Engineer: What is the target, and where does the binder sit?

Analyst: It is an archaeal VapC family toxin from a type II toxin-antitoxin system. A nanobody sits on a mostly helical site that mixes hydrophobic and charged side chains. All structures and binding outcomes here are computed rather than measured.

Engineer: Numbering is sequential along each chain, with no antibody scheme.

The target is: MLLDTSAWIEFFIKSDKGAKVKDVLRRERCYTGIVTISEISNWAMKQNVPHEELIAIVTQATHVLPLNLSIARLAGGLNYKRKKVVKNWGMIDSMILATALTYSLNILTKDSHFGDLDNAEML

The starting nanobody is: QVQLAESGGGLVQPGGSLRLSCSASGGNIIFFNTGWYRQAPGKQRELVASIDTFLDDTTNYADSVKGRFTISRDNVEKRVYLEMNNLKPEDTAVYYCNAGLRRTEYWGQGTQVTVSS

Predicted structure:
Amino acid sequence: MLLDTSAWIEFFIKSDKGAKVKDVLRRERCYTGIVTISEISNWAMKQNVPHEELIAIVTQATHVLPLNLSIARLAGGLNYKRKKVVKNWGMIDSMILATALTYSLNILTKDSHFGDLDNAEML
Amino acid sequence: QVQLAESGGGLVQPGGSLRLSCSASGGNIIFFNTGWYRQAPGKQRELVASIDTFLDDTTNYADSVKGRFTISRDNVEKRVYLEMNNLKPEDTAVYYCNAGLRRTEYWGQGTQVTVSS
Repeated sequence: MLLDTSAWIEFFIKSDKGAKVKDVLRRERCYTGIVTISEISNWAMKQNVPHEELIAIVTQATHVLPLNLSIARLAGGLNYKRKKVVKNWGMIDSMILATALTYSLNILTKDSHFGDLDNAEML
Repeated sequence: QVQLAESGGGLVQPGGSLRLSCSASGGNIIFFNTGWYRQAPGKQRELVASIDTFLDDTTNYADSVKGRFTISRDNVEKRVYLEMNNLKPEDTAVYYCNAGLRRTEYWGQGTQVTVSS
């Protein structure tokens, strides 16, 4: 399972959806895309939590997947196509989707932008 | 910057109850592992109870308080509590809230609990 930023935020704020994320982390091998680390870092600073501490939890609980040229190219193409059908679809969304497709992973997310995708599990 | 504040201390008779509360300003306590420590005059500070925040949901208690004290976290009110029941004179101490995550640690100023006839 690939966790996006919205899933991680629910886990950190301890919401009911965050309890579901915790159950997934316990039951199966989970992954985090490298771009999600940047988003968590920014969010942690807004919460006045040392961002390295939250990032350490992410790297303890999941395997962090890097970007590479192949994923970056795939994300560019996905972004072009997805912006035609999903309002406010962003390049970060495209990078997450490209990472998930490259590694044959489902995405665990609260973000409705992914709601029409066969490989998305909505929280 | 995160600052912790304790409340709920006071004077109580043996067998009585108190509820301590810990909150944070400049941050949110739910992101931290939280514990209550106490220090009686002339003694070293000791752990009373702790609650983990993320990957391990365990609570821990000192043997001297098991069955009498309960630590809890309210994620909505953003507080950590220590419910103290059946208080004894040996529970008399300054109680400190401690919050931390891996390498980060904060301490409150302490609240006095006095158990006396």

Would D57Y with Y106T be a predicted gain or loss for binding?

Analyst: A predicted loss. Binder Asp57 in CDR2 forms a salt bridge with target Lys22, while Tyr106 in CDR3 grazes target Pro50. The mutant has no reliable pose. Losing the charge may matter, but neither replacement is isolated.

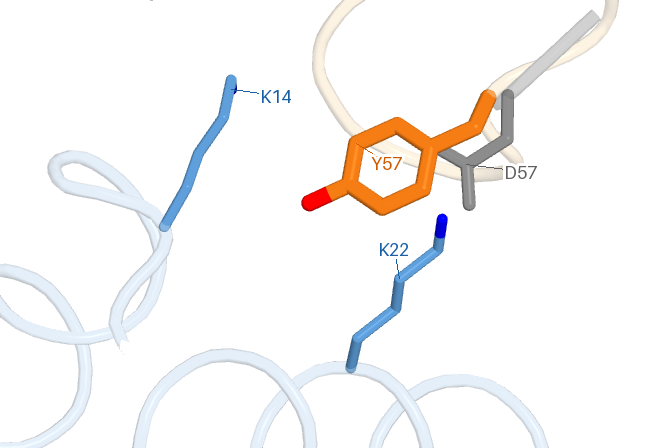
D57Y is shown near target Lys14 and Lys22, with the old side chain gray, the new one orange and target residues blue. The close-ups each come from a single predicted structure, whose polar contacts are dashed; the text goes by what most predictions agree on, which may be fewer bonds.

Engineer: Would swapping the incumbent, our best design so far, for the I30Y, T104I mutant improve it?

Analyst: No, a large predicted setback. Binder Ile30 in CDR1 rests against target Ile13 and Lys14. Thr104 in CDR3 meets target Pro50 and hydrogen-bonds to Glu53, which an isoleucine side chain cannot do. The mutant cannot be placed confidently.

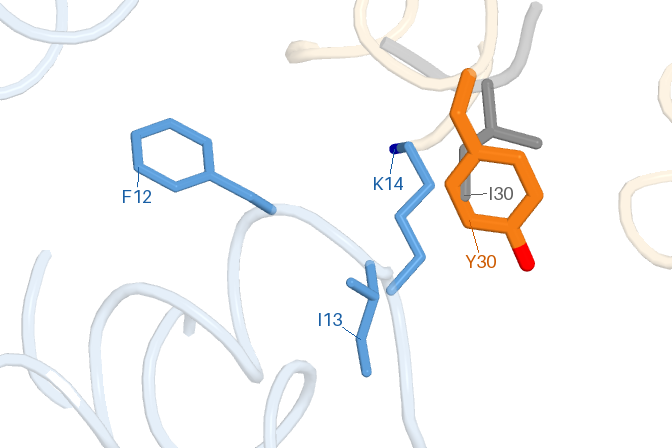
I30Y is shown with target Phe12, Ile13 and Lys14.

Engineer: Does F54G hurt or help predicted binding?

Analyst: It is expected to hurt. Binder Phe54 in CDR2 nestles against target Phe11, Phe12, Leu54 and Ile57. Glycine removes the side chain and may loosen the loop, though the mutant's pose is uncertain.

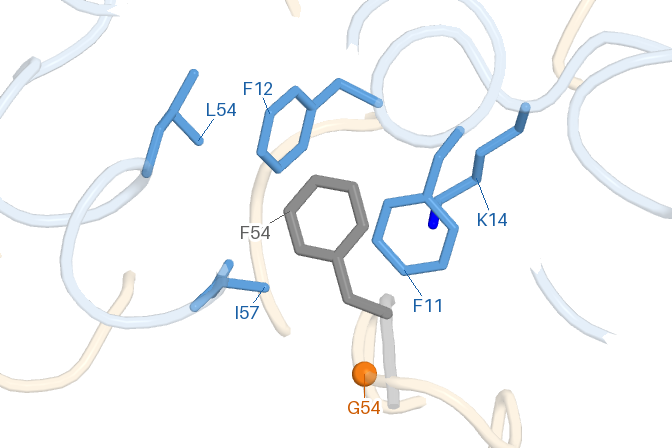
F54G is shown with target Phe11, Phe12, Leu54 and Ile57.

Engineer: Is predicted binding impaired by T53S?

Analyst: No, it is about preserved in the model. Serine keeps the hydroxyl at this CDR2 position and the hydrogen bonds to target Lys14, so threonine's methyl seems dispensable. The starting design remains the incumbent.

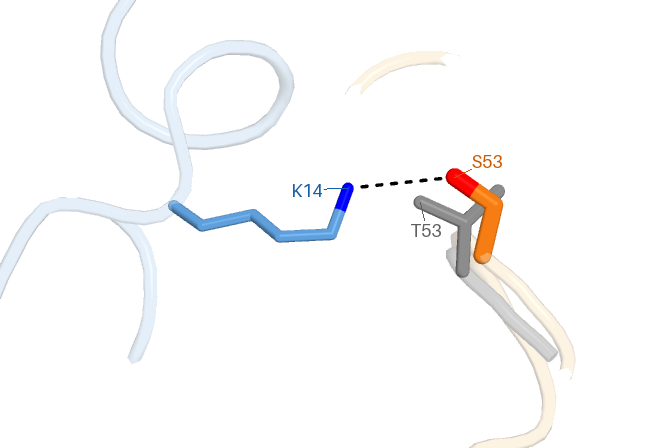
T53S is shown with target Lys14.

Engineer: In which direction do I30N and F31L push predicted binding?

Analyst: Sharply upward in the prediction, and both carry forward. In CDR1, Asn30 keeps isoleucine's contact with target Ile13 and adds hydrogen bonds to that residue's backbone and to Lys14. Binder Leu31 retains phenylalanine's contacts with target Phe12, Trp43, Gln47 and Val49 and adds Ile13. Binder Asp57 also gains a salt bridge to target Arg26. An amide plausibly suits the exposed backbone, but the replacements share the credit.

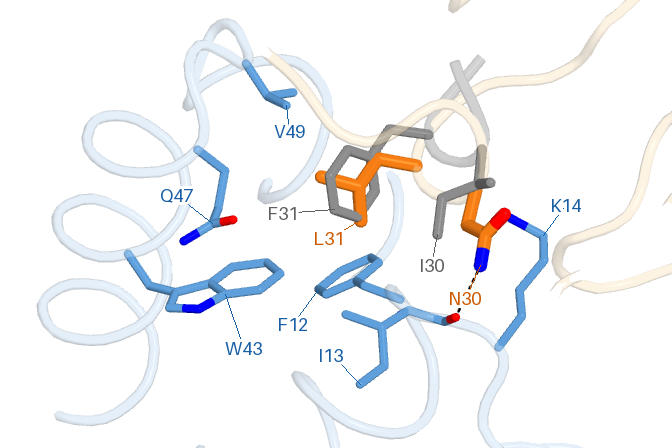
I30N and F31L are shown with target Phe12, Ile13, Lys14, Trp43, Gln47 and Val49.

Engineer: Would F32L with L101K be a gain or a loss?

Analyst: A large predicted loss, with no dependable pose. Binder Phe32 in CDR1 lies against target Val49, and Leu101 in CDR3 against target Glu53. Lysine might seem a natural partner for glutamate, but this pair of replacements shows no such benefit.

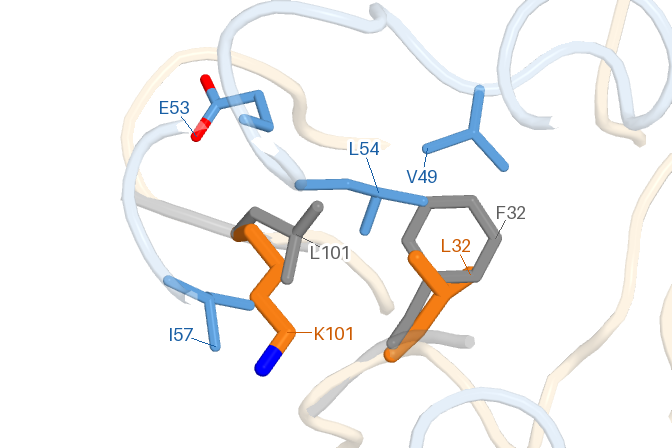
F32L and L101K are laid onto the earlier design's pose beside target Val49, Glu53, Leu54 and Ile57.

Engineer: Would swapping the incumbent for the F54L mutant improve it?

Analyst: No, a predicted setback. Leucine keeps the backbone hydrogen bond to target Lys22 and the contact with Ile57, but loses the ring's contacts with target Phe11 and Phe12. Binder Asp57 also releases target Arg26, and binder Thr104 loses its hydrogen bonds to target Glu53. In this background, the ring may steady the wider interface.

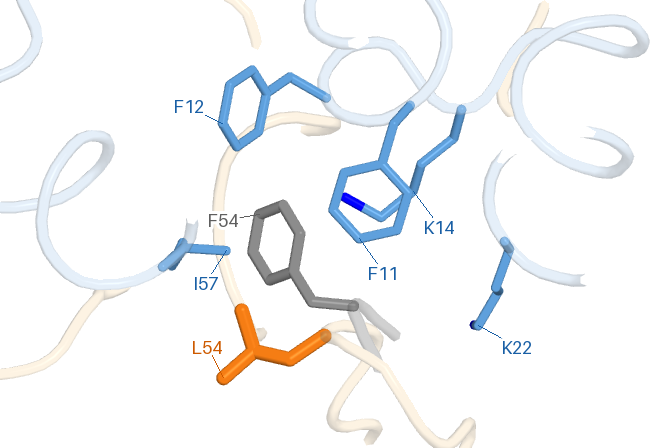
F54L is shown with target Phe11, Phe12, Lys22 and Ile57.

Engineer: Say whether N28I hurts or helps.

Analyst: It hurts predicted binding badly. Binder Asn28 in CDR1 only brushes target Ile13, whereas isoleucine reaches target Trp43 and Gln47. Meanwhile binder Leu31 loses target Ile13 and Trp43, and binder Asn30 its bond to target Lys14. The new contacts appear to displace more useful ones.

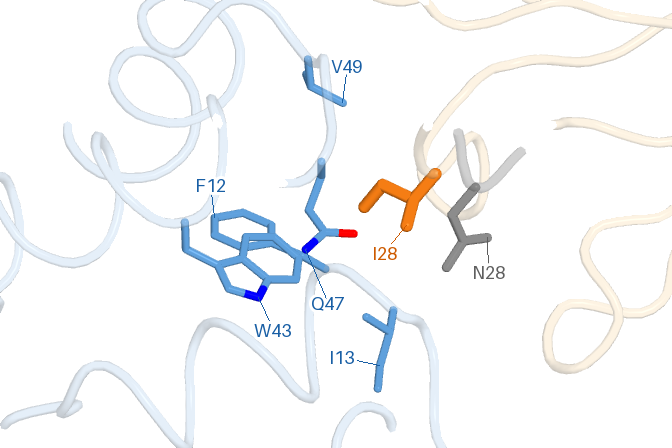
N28I is shown with target Ile13, Trp43 and Gln47.

Engineer: Is predicted binding impaired by D57G with L101A?

Analyst: Yes, severely in the model, and no convincing pose emerges. Glycine cannot keep the salt bridges to target Lys22 and Arg26, and alanine offers less surface to target Glu53. Either could be responsible.

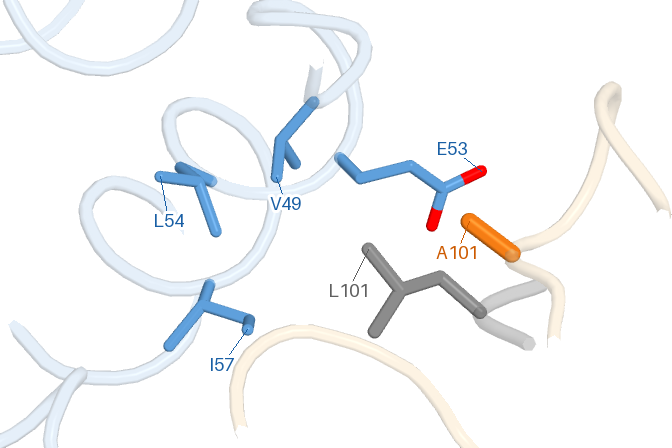
L101A is shown with target Val49, Glu53, Leu54 and Ile57.

Engineer: Which way does Y106E push predicted binding?

Analyst: Downward, as computed. Binder Tyr106 skims target Asn48, while glutamate finds no lasting contact. Binder Thr104 loses its hydrogen bonds to target Glu53, perhaps because the added charge shifts CDR3.

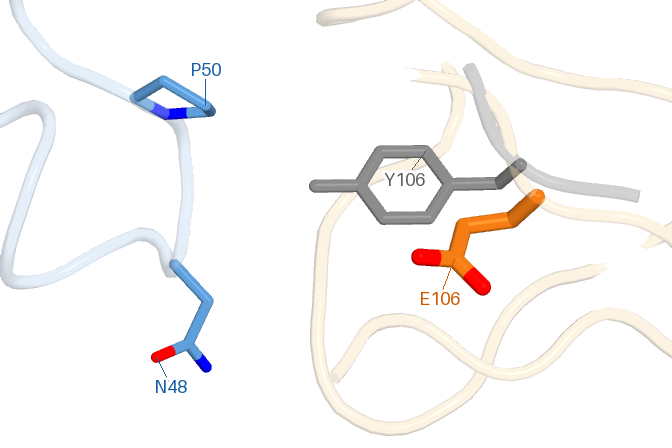
Y106E is shown with target Asn48 and Pro50.

Engineer: Would D56E with L101I be a gain or a loss?

Analyst: A predicted gain, and both join the incumbent. In CDR2, Glu56 only grazes target Arg26, as aspartate does. Binder Ile101 keeps leucine's contact with target Glu53 and adds Ile57, while binder Arg102 gains a salt bridge to target Glu53. Isoleucine's branching may seat CDR3 better, but its effect is not isolated.

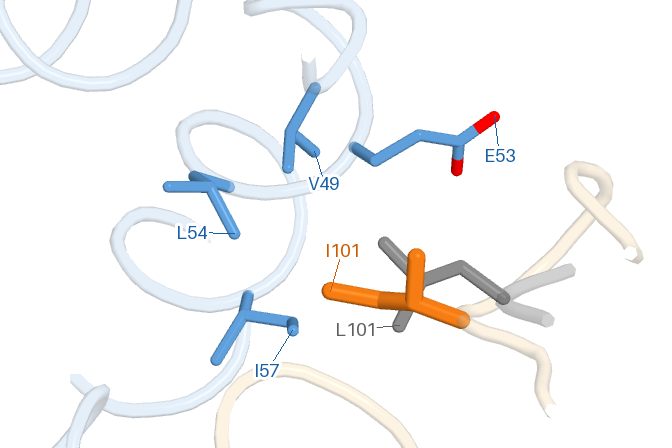
L101I is shown with target Val49, Glu53, Leu54 and Ile57.

Engineer: Would the N30Y, Y106N mutant improve on the incumbent?

Analyst: No, a large predicted setback, without a trustworthy pose. Binder position 30 gives up the amide that bonds to the backbone of target Ile13, and position 106 a ring that lightly touches target Asn48 and Pro50.

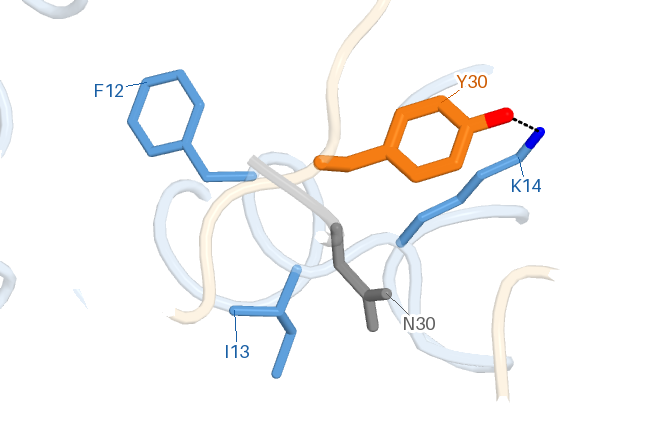
N30Y is shown with target Phe12, Ile13 and Lys14.

Engineer: Does G27A with N30Y hurt or help?

Analyst: It is predicted to hurt greatly. In CDR1, Ala27 stays marginal near target Gln47, like glycine, and also brushes Asn48. Binder Tyr30 still engages target Lys14 but loses Ile13. Every mutant with Tyr30 fares much worse, suggesting a poor fit for the ring, though each carries another replacement.

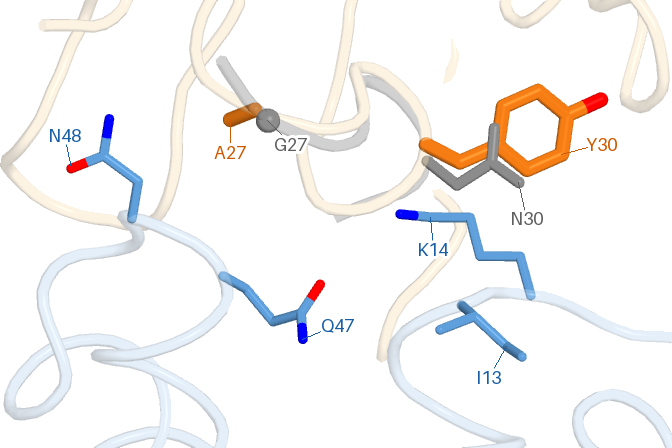
G27A and N30Y are shown with target Ile13, Lys14, Gln47 and Asn48.

Engineer: Is predicted binding impaired by T53D?

Analyst: Not at all; it is enhanced in the model, and the replacement is kept. Binder Asp53 retains threonine's contact with target Lys14 and backbone hydrogen bond to Lys22, and adds a salt bridge to Lys14. Since serine changes little in the starting design, charge is the likely benefit.

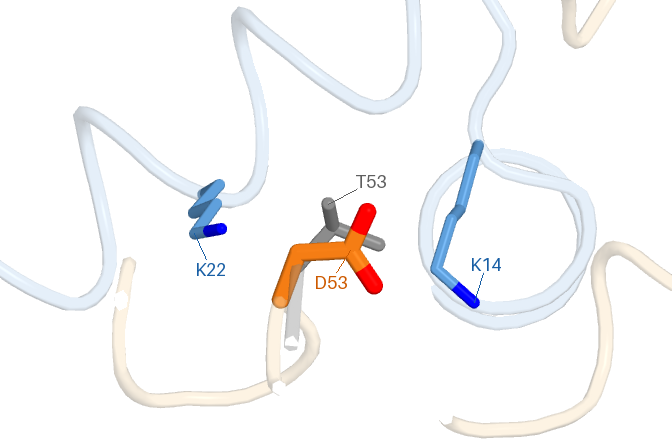
T53D is shown with target Lys14 and Lys22.

Engineer: In which direction do G26N and R103Y push predicted binding?

Analyst: Nowhere much; the prediction stays put, and so does the incumbent. Position 26 in CDR1 still bonds to target Asn48, and position 103 in CDR3 to target Glu53. These are backbone hydrogen bonds, which may explain the tolerance.

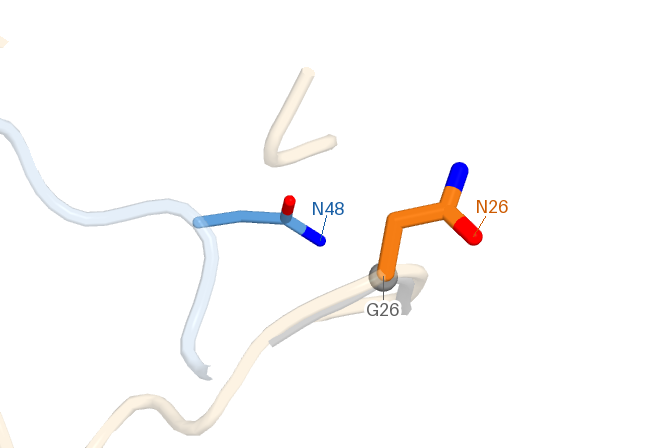
G26N is shown with target Asn48.

Engineer: Would F54L be a gain or a loss on the present incumbent?

Analyst: A predicted gain this time, and it is kept. Leucine sheds the ring's contacts with target Phe11, Phe12, Lys14 and Ile57, retaining the backbone bond to Lys22. New backbone hydrogen bonds link binder Phe32, Leu55 and Glu56 to target Lys14, Arg26 and Lys22, respectively. The intervening replacements may let CDR2 settle differently, but the contacts do not fully explain the reversal.

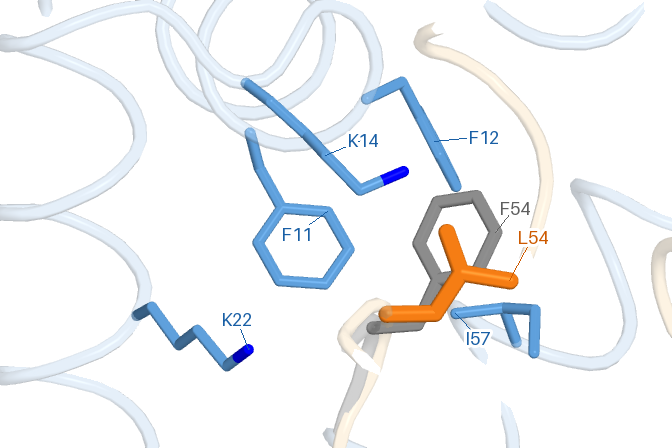
F54L is shown with target Phe11, Phe12, Lys14, Lys22 and Ile57.

Engineer: Which design is best overall?

Analyst: The one carrying I30N, F31L, T53D, F54L, D56E and L101I. It is predicted to bind far better than the start, with a confidently modelled interface.

Its sequence is: QVQLAESGGGLVQPGGSLRLSCSASGGNINLFNTGWYRQAPGKQRELVASIDDLLEDTTNYADSVKGRFTISRDNVEKRVYLEMNNLKPEDTAVYYCNAGIRRTEYWGQGTQVTVSS

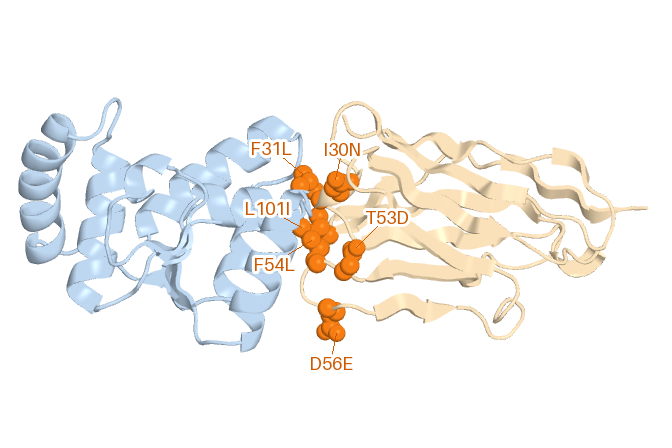
The final complex is shown with the target pale blue, the binder pale orange and side chains that differ from the start as orange spheres.

Engineer: What does this target want from a binder?

Analyst: In CDR1, the predictions favor the amide of Asn30 against the backbone of target Ile13, together with aliphatic Leu31 against target Phe12 and Trp43. In CDR2, they favor acidic side chains at 53 and 57, facing target Lys14, Lys22 and Arg26. In CDR3, they favor hydrophobic Ile101, basic Arg102 and the hydroxyl of Thr104 around target Glu53. Binder position 54 prefers phenylalanine or leucine depending on the rest of the design.

They disfavor binder Ile28, Gly54 and Glu106. On evidence from paired replacements only, they also disfavor Tyr30, lysine or alanine at 101, and removing the charge at 57.